# Shaping an antibody against a glutathione S-transferase

The starting design is an antibody Fv whose heavy chain (HC) and light chain (LC) both rest on the target, a glutathione S-transferase from Actinomycetes.

Starting design: VH: QVQLVQSGAEVKKPGASVKVSCKAFGYTFTNSEIHWVRQAPGQGLEWVGWINNNTGYTNYAQKFQGRVTMTRDTSISTAYMELSRLRSDDTAVYYCARAHGIEGLFDIWGQGTMVTVSS VL: DIQMTQSPSSVSASVGDRVTIACRASESVGLLLNWYQQRPGKAPQLLIYAASNLASGVPSRFSGSGSGTDFTLTINSLQPEDFATYYCQQAKSGRSTFGGGTKLEIK

Target: MTELLHLTEPGLWEAALAAGVYEGSTRGRTLAEEGFIHCSLPEQLEAVAALVYGDHPGPLVVLVIDTELVDVPIRYEAPAPGAPEYPHLYGPLPTSAVVEVRPWAAA

Numbering runs sequentially along each chain and follows no antibody scheme. Every binding verdict comes from a computed assessment of a predicted structure, with nothing measured.

CDR-H3 stretches from target T26, H38, L51 and V52, past F36, E77 and H88, to the loop around A80. CDR-H1 reaches target R29, R75 and E77, while CDR-H2 lies along the helical target residues A32 to E34. CDR-L1 settles beside target A50, L51 and D55.

## CDR-H2 and CDR-L3

Is HC Y57N with LC G94S something I'd regret ordering, binding-wise?

Probably; predicted binding gets worse. HC Y57, in CDR-H2, lies against target E33 and hydrogen-bonds to it, whereas LC G94, in CDR-L3, has no stable contact. The candidate cannot be placed reliably, so its contacts are unknown. Asparagine may be too short to replace the tyrosine, but either edit could be responsible. The starting design remains the current lead.

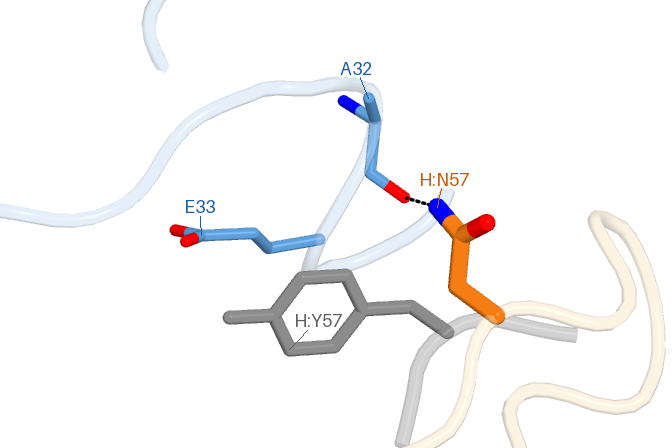
HC Y57N beside target A32 and E33, with the old side chain gray, the new one orange and the target's residues blue. The close-ups each come from a single predicted structure, whose polar contacts are dashed; a bond that most other predictions lack is treated as absent in the text.

## Around the target's A80 loop

How does HC D107A alter the interaction between binder and target?

The predicted interaction is greatly enhanced. In CDR-H3, the aspartate rests against target A80 and P81, and alanine keeps only A80. HC N31 also loses its hydrogen bond to target R75, so the contacts do not explain the gain. One possibility is that this nonpolar loop prefers an uncharged neighbor, since shielding a carboxylate from water is costly. The edit is carried forward.

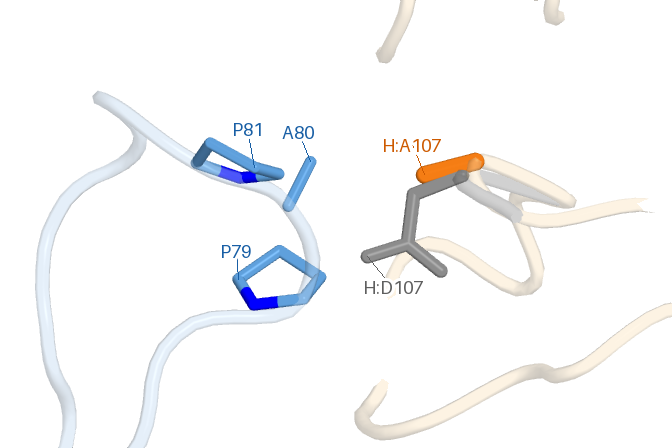
HC D107A beside target P79, A80 and P81.

Is LC Y49I a gain, a loss or neutral for binding?

A large predicted loss. This framework tyrosine leans on target A83, while isoleucine finds no lasting contact, and HC L105 comes away from target A80. The shorter, branched side chain may support this edge of the interface less well than the ring does. The current lead keeps its tyrosine.

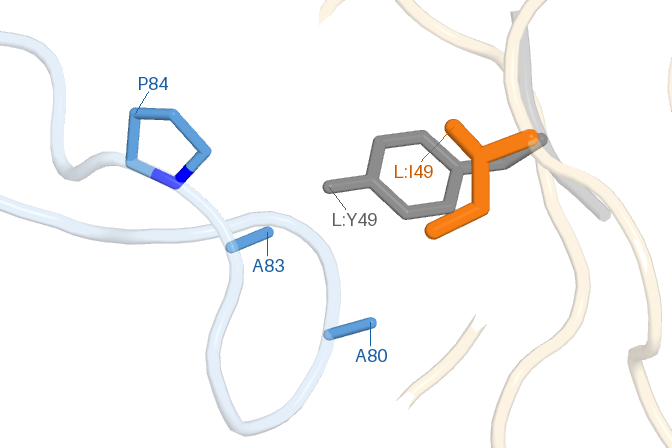
LC Y49I with target A80, A83 and P84.

## The tip of CDR-H3 and neighboring loops

Would I regret ordering HC I102Y with LC L32R?

Probably; modelled binding gets worse. HC I102 nestles among target T26, H38, L51 and V52, and tyrosine keeps these while adding V48 and Y86. In CDR-L1, arginine touches target L51 as the leucine does. Elsewhere the heavy chain gains some packing, but LC S28 loses its hydrogen bond to target D55. A crowded ring or a charge beside a nonpolar patch might outweigh the added contacts. Neither edit is kept.

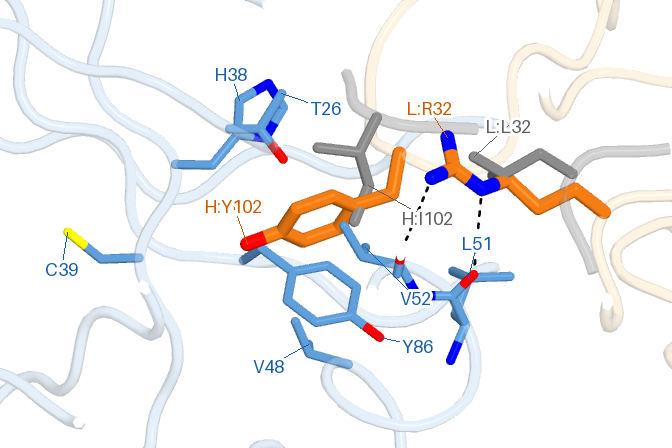
HC I102Y and LC L32R among target T26, H38, V48, L51, V52 and Y86.

What do HC G101R and HC I102G together do to the interaction?

The computed interaction is greatly diminished. In the current lead, HC G101 only grazes target E34 and F36, while HC I102 fills the space by target T26, H38, L51 and V52. No dependable structure emerges for the candidate. Glycine removes a hydrophobic side chain and arginine adds bulk next door, either of which could unseat the loop. Both are dropped.

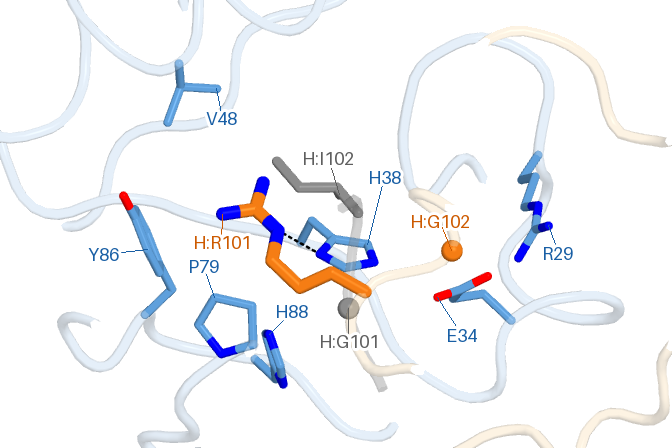
HC G101R and HC I102G with target residues including R29, E34, H38 and Y86.

Does HC E33D with HC I102T count as gain, loss or neutral?

Loss, and a large one in the prediction. HC E33, in CDR-H1, forms a salt bridge with target R29, though it also sits near the like-charged target E34. The candidate's placement is too uncertain to show new contacts. Aspartate may fall short of the arginine, or the smaller, more polar threonine may suit the isoleucine's niche poorly. The current lead stands.

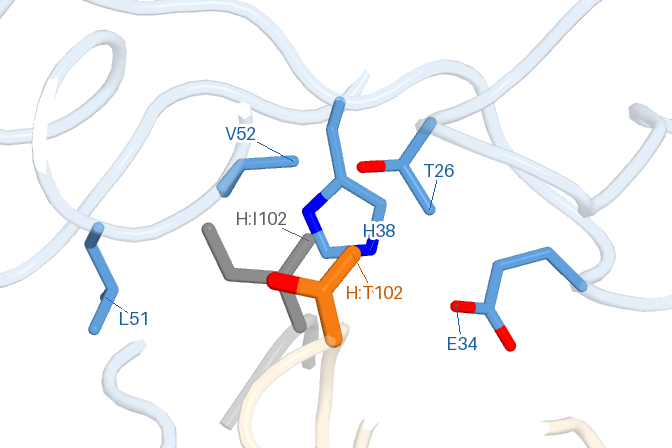
HC I102T with target T26, E34, H38, L51 and V52.

Is HC I102P with LC S28G an order I'd regret?

No, it improves predicted binding. Proline keeps target T26, H38 and V52 but lets go of L51, and glycine in CDR-L1 gives up the serine's hydrogen bond and packing with target D55. Meanwhile HC W50 gains contact with target E33, and HC Y57 with target A32. Proline may stiffen CDR-H3 in a useful shape, or glycine may let CDR-L1 relax; the credit cannot be divided. Both edits enter the current lead.

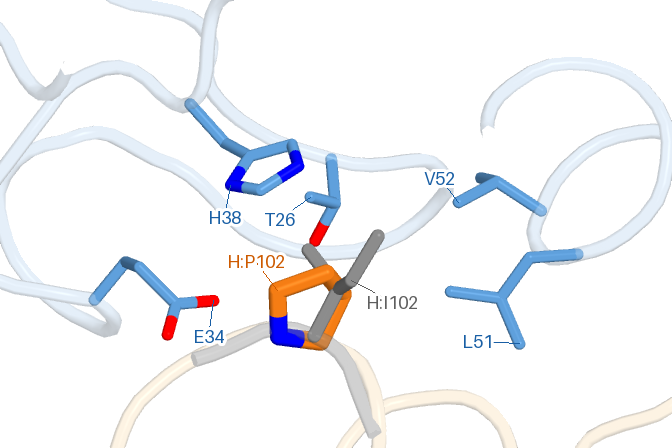
HC I102P with target T26, E34, H38, L51 and V52.

## CDR-L1 at the target's L51 helix

How does LC G30V change the interaction with the target?

The modelled interaction is enhanced. Glycine makes no consistent contact, whereas valine reaches target L51, V52 and G54. LC L32 also gains target V52, and HC N54 forms a hydrogen bond to the backbone of target G35, although HC Y57 slips from target A32 and LC Y49 from target A83. Covering more of the hydrophobic helix is the likely benefit. The valine is carried forward.

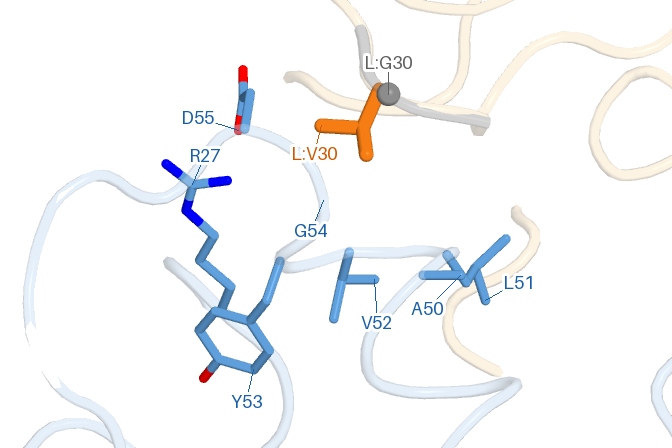
LC G30V beside target R27 and the stretch from A50 to D55.

## Across both chains

Is HC Y57M with LC Y49K a gain, a loss or neutral?

A large computed loss. HC Y57 packs and hydrogen-bonds with target E33, while LC Y49 now only brushes target A83 and P84. The candidate yields no trustworthy binding geometry. Methionine lacks the ring and hydroxyl that plausibly hold the glutamate, but the lysine's charge near a nonpolar loop could also hurt. Both tyrosines stay.

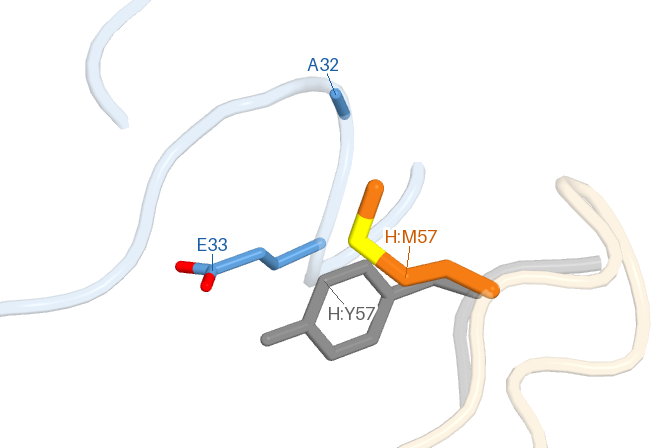
HC Y57M beside target A32 and E33.

Would ordering HC P102I with LC V30A be cause for regret?

Probably; binding is predicted to weaken. In the current lead, proline touches target T26 and H38, and isoleucine adds V48, L51 and V52. Alanine retains only target V52 of the valine's partners. LC Y49 regains target A83 and LC K92 forms a salt bridge with target D55, but HC N54 loses its bond to target G35. Thinner cover from CDR-L1 or a looser CDR-H3 may be the cost. The current lead is unchanged.

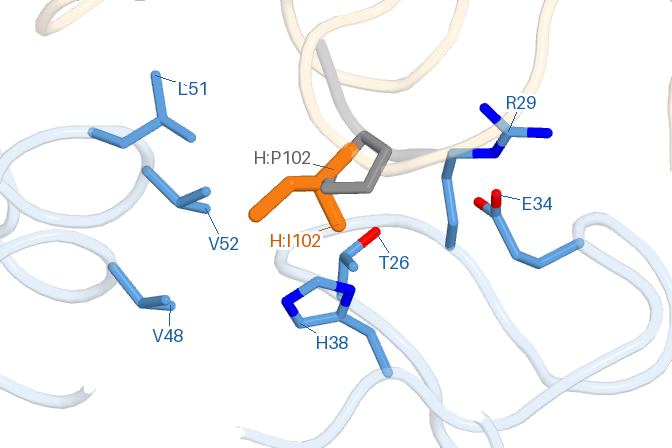
HC P102I among target residues including T26, H38, V48, L51 and V52.

How do HC G101Y and LC A91Y alter the interaction?

The predicted interaction is sharply diminished. Where glycine hardly meets the target, HC Y101 presses on target T26, R29 and E34 and forms hydrogen bonds with H38 and the R27 backbone. In CDR-L3, LC Y91 hydrogen-bonds to target R29, as the alanine's backbone does. Other bonds shift: HC T55 and HC H100 gain links to the target backbone, while HC N52 and HC N54 lose theirs to target E33 and G35. The rings may push the loops out of register, though the contacts alone do not settle this. Neither edit is kept.

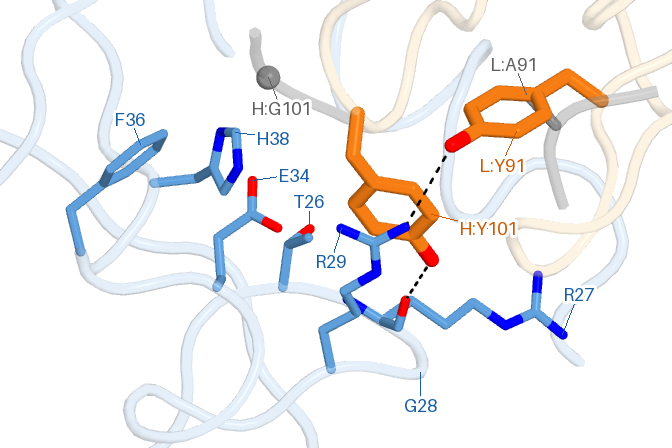
HC G101Y and LC A91Y with target residues including T26, R27, R29, E34 and H38.

## The target's L51 and H88 patches

Does LC L32A rate as gain, loss or neutral for binding?

Loss, by a wide predicted margin. The CDR-L1 leucine covers target L51 and V52, but alanine scarcely reaches L51. LC V30 also loses target V52, and fresh contacts elsewhere do not compensate. The helix seems to need a nonpolar side chain of some length here, so leucine stays.

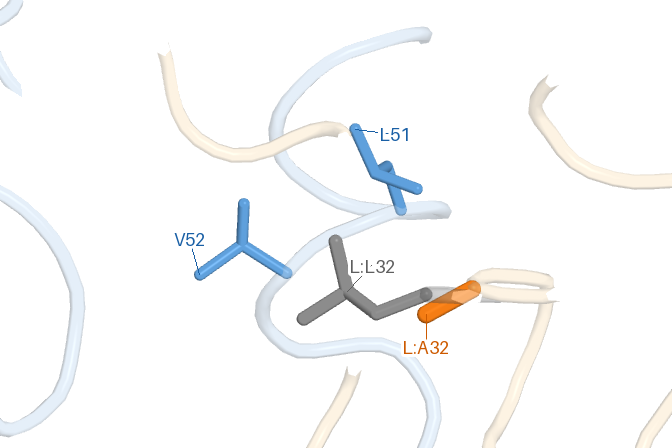
LC L32A beside target L51 and V52.

Is HC H100Y something I'd regret ordering?

Probably; computed binding gets much worse. This CDR-H3 histidine sits against target F36, E77 and H88 and hydrogen-bonds to both E77 and H88. Tyrosine lies against target E77 and P79 and makes neither bond. The compact imidazole, able both to donate and to accept hydrogen bonds, likely fits where a longer phenol cannot. Histidine is retained.

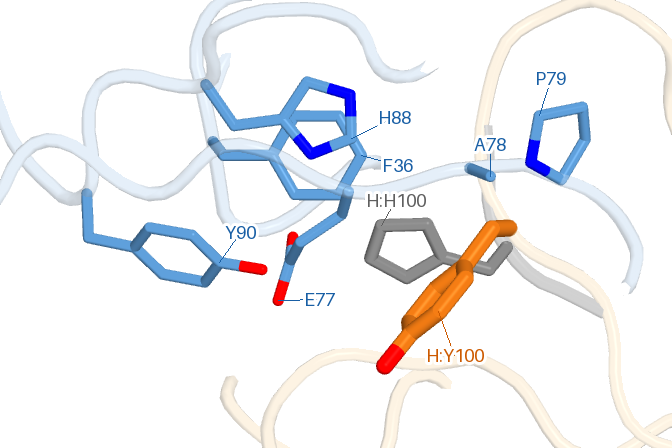
HC H100Y among target residues including F36, E77, P79 and H88.

What does LC L31F do to the interaction?

The modelled interaction is greatly diminished. Both side chains meet target A50 and L51, but with phenylalanine the backbone-to-backbone hydrogen bond to L51 disappears. Neighboring LC V30 trades target V52 and G54 for D55, and HC N54 loses its bond to target G35. A salt bridge from LC K92 to target D55 does not rescue the candidate. The bulkier ring probably shifts CDR-L1 along the helix, and the current lead keeps leucine.

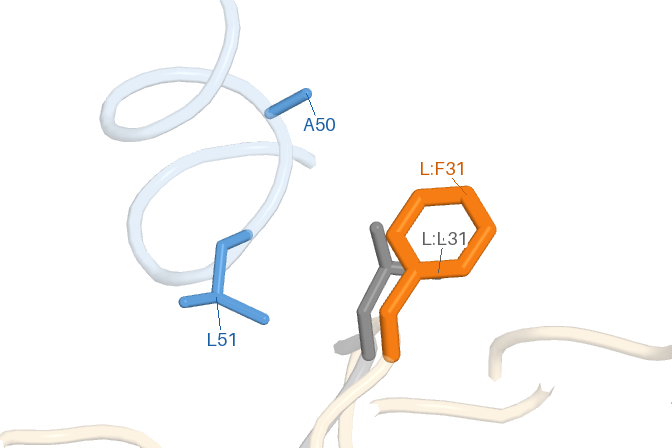
LC L31F beside target A50 and L51.

## CDR-L3

Is LC S93G a gain, a loss or neutral?

Neutral; predicted binding is about the same. Serine only skims target R29, and glycine has no persistent contact, so there appears to be little to lose. The edit is not carried forward.

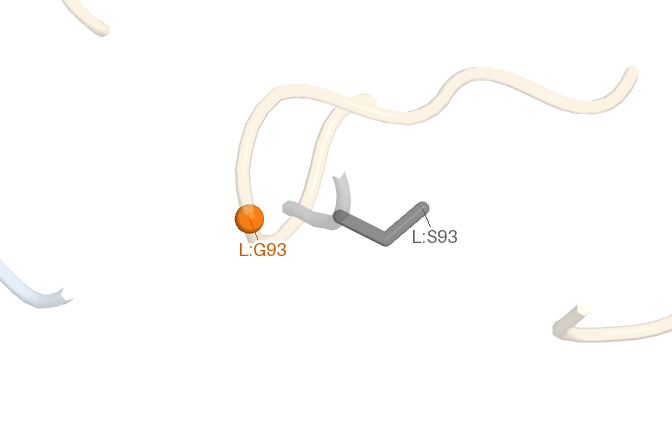
LC S93G, with no target residue close enough to be drawn.

## The whole interface

The best design overall carries HC I102P, HC D107A, LC S28G and LC G30V. Its interface is modelled with confidence, and its predicted binding is far better than that of the starting design.

Final design: VH: QVQLVQSGAEVKKPGASVKVSCKAFGYTFTNSEIHWVRQAPGQGLEWVGWINNNTGYTNYAQKFQGRVTMTRDTSISTAYMELSRLRSDDTAVYYCARAHGPEGLFAIWGQGTMVTVSS VL: DIQMTQSPSSVSASVGDRVTIACRASEGVVLLLNWYQQRPGKAPQLLIYAASNLASGVPSRFSGSGSGTDFTLTINSLQPEDFATYYCQQAKSGRSTFGGGTKLEIK

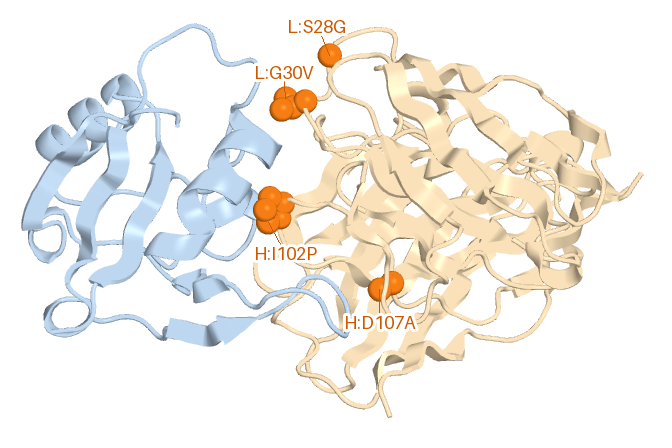
The final complex, with the target pale blue, the binder pale orange and the side chains that differ from the start as orange spheres.

The predictions favor medium-sized aliphatic side chains over the target's A50 to V52 helix: LC V30, LC L31 with its backbone hydrogen bond, and LC L32. In CDR-H3, they favor histidine at HC 100, bonded to target E77 and H88, and a small, uncharged residue at HC 107 beside target A80. They also prefer tyrosine to isoleucine at LC 49.

Other preferences rest on paired edits and are less certain. These are proline at HC 102 against target T26 and H38, accompanied by LC G28, along with glycine at HC 101 and tyrosine at HC 57 against target E33.

The predictions argue against trimming LC L32 to alanine, putting larger aromatic rings at LC 31 or HC 100, restoring aspartate at HC 107 and, more tentatively, adding bulk at HC 101. Extra contacts alone do not ensure better predicted binding: this target appears to favor side chains that cover its hydrophobic helix while leaving the surrounding backbone hydrogen bonds in place.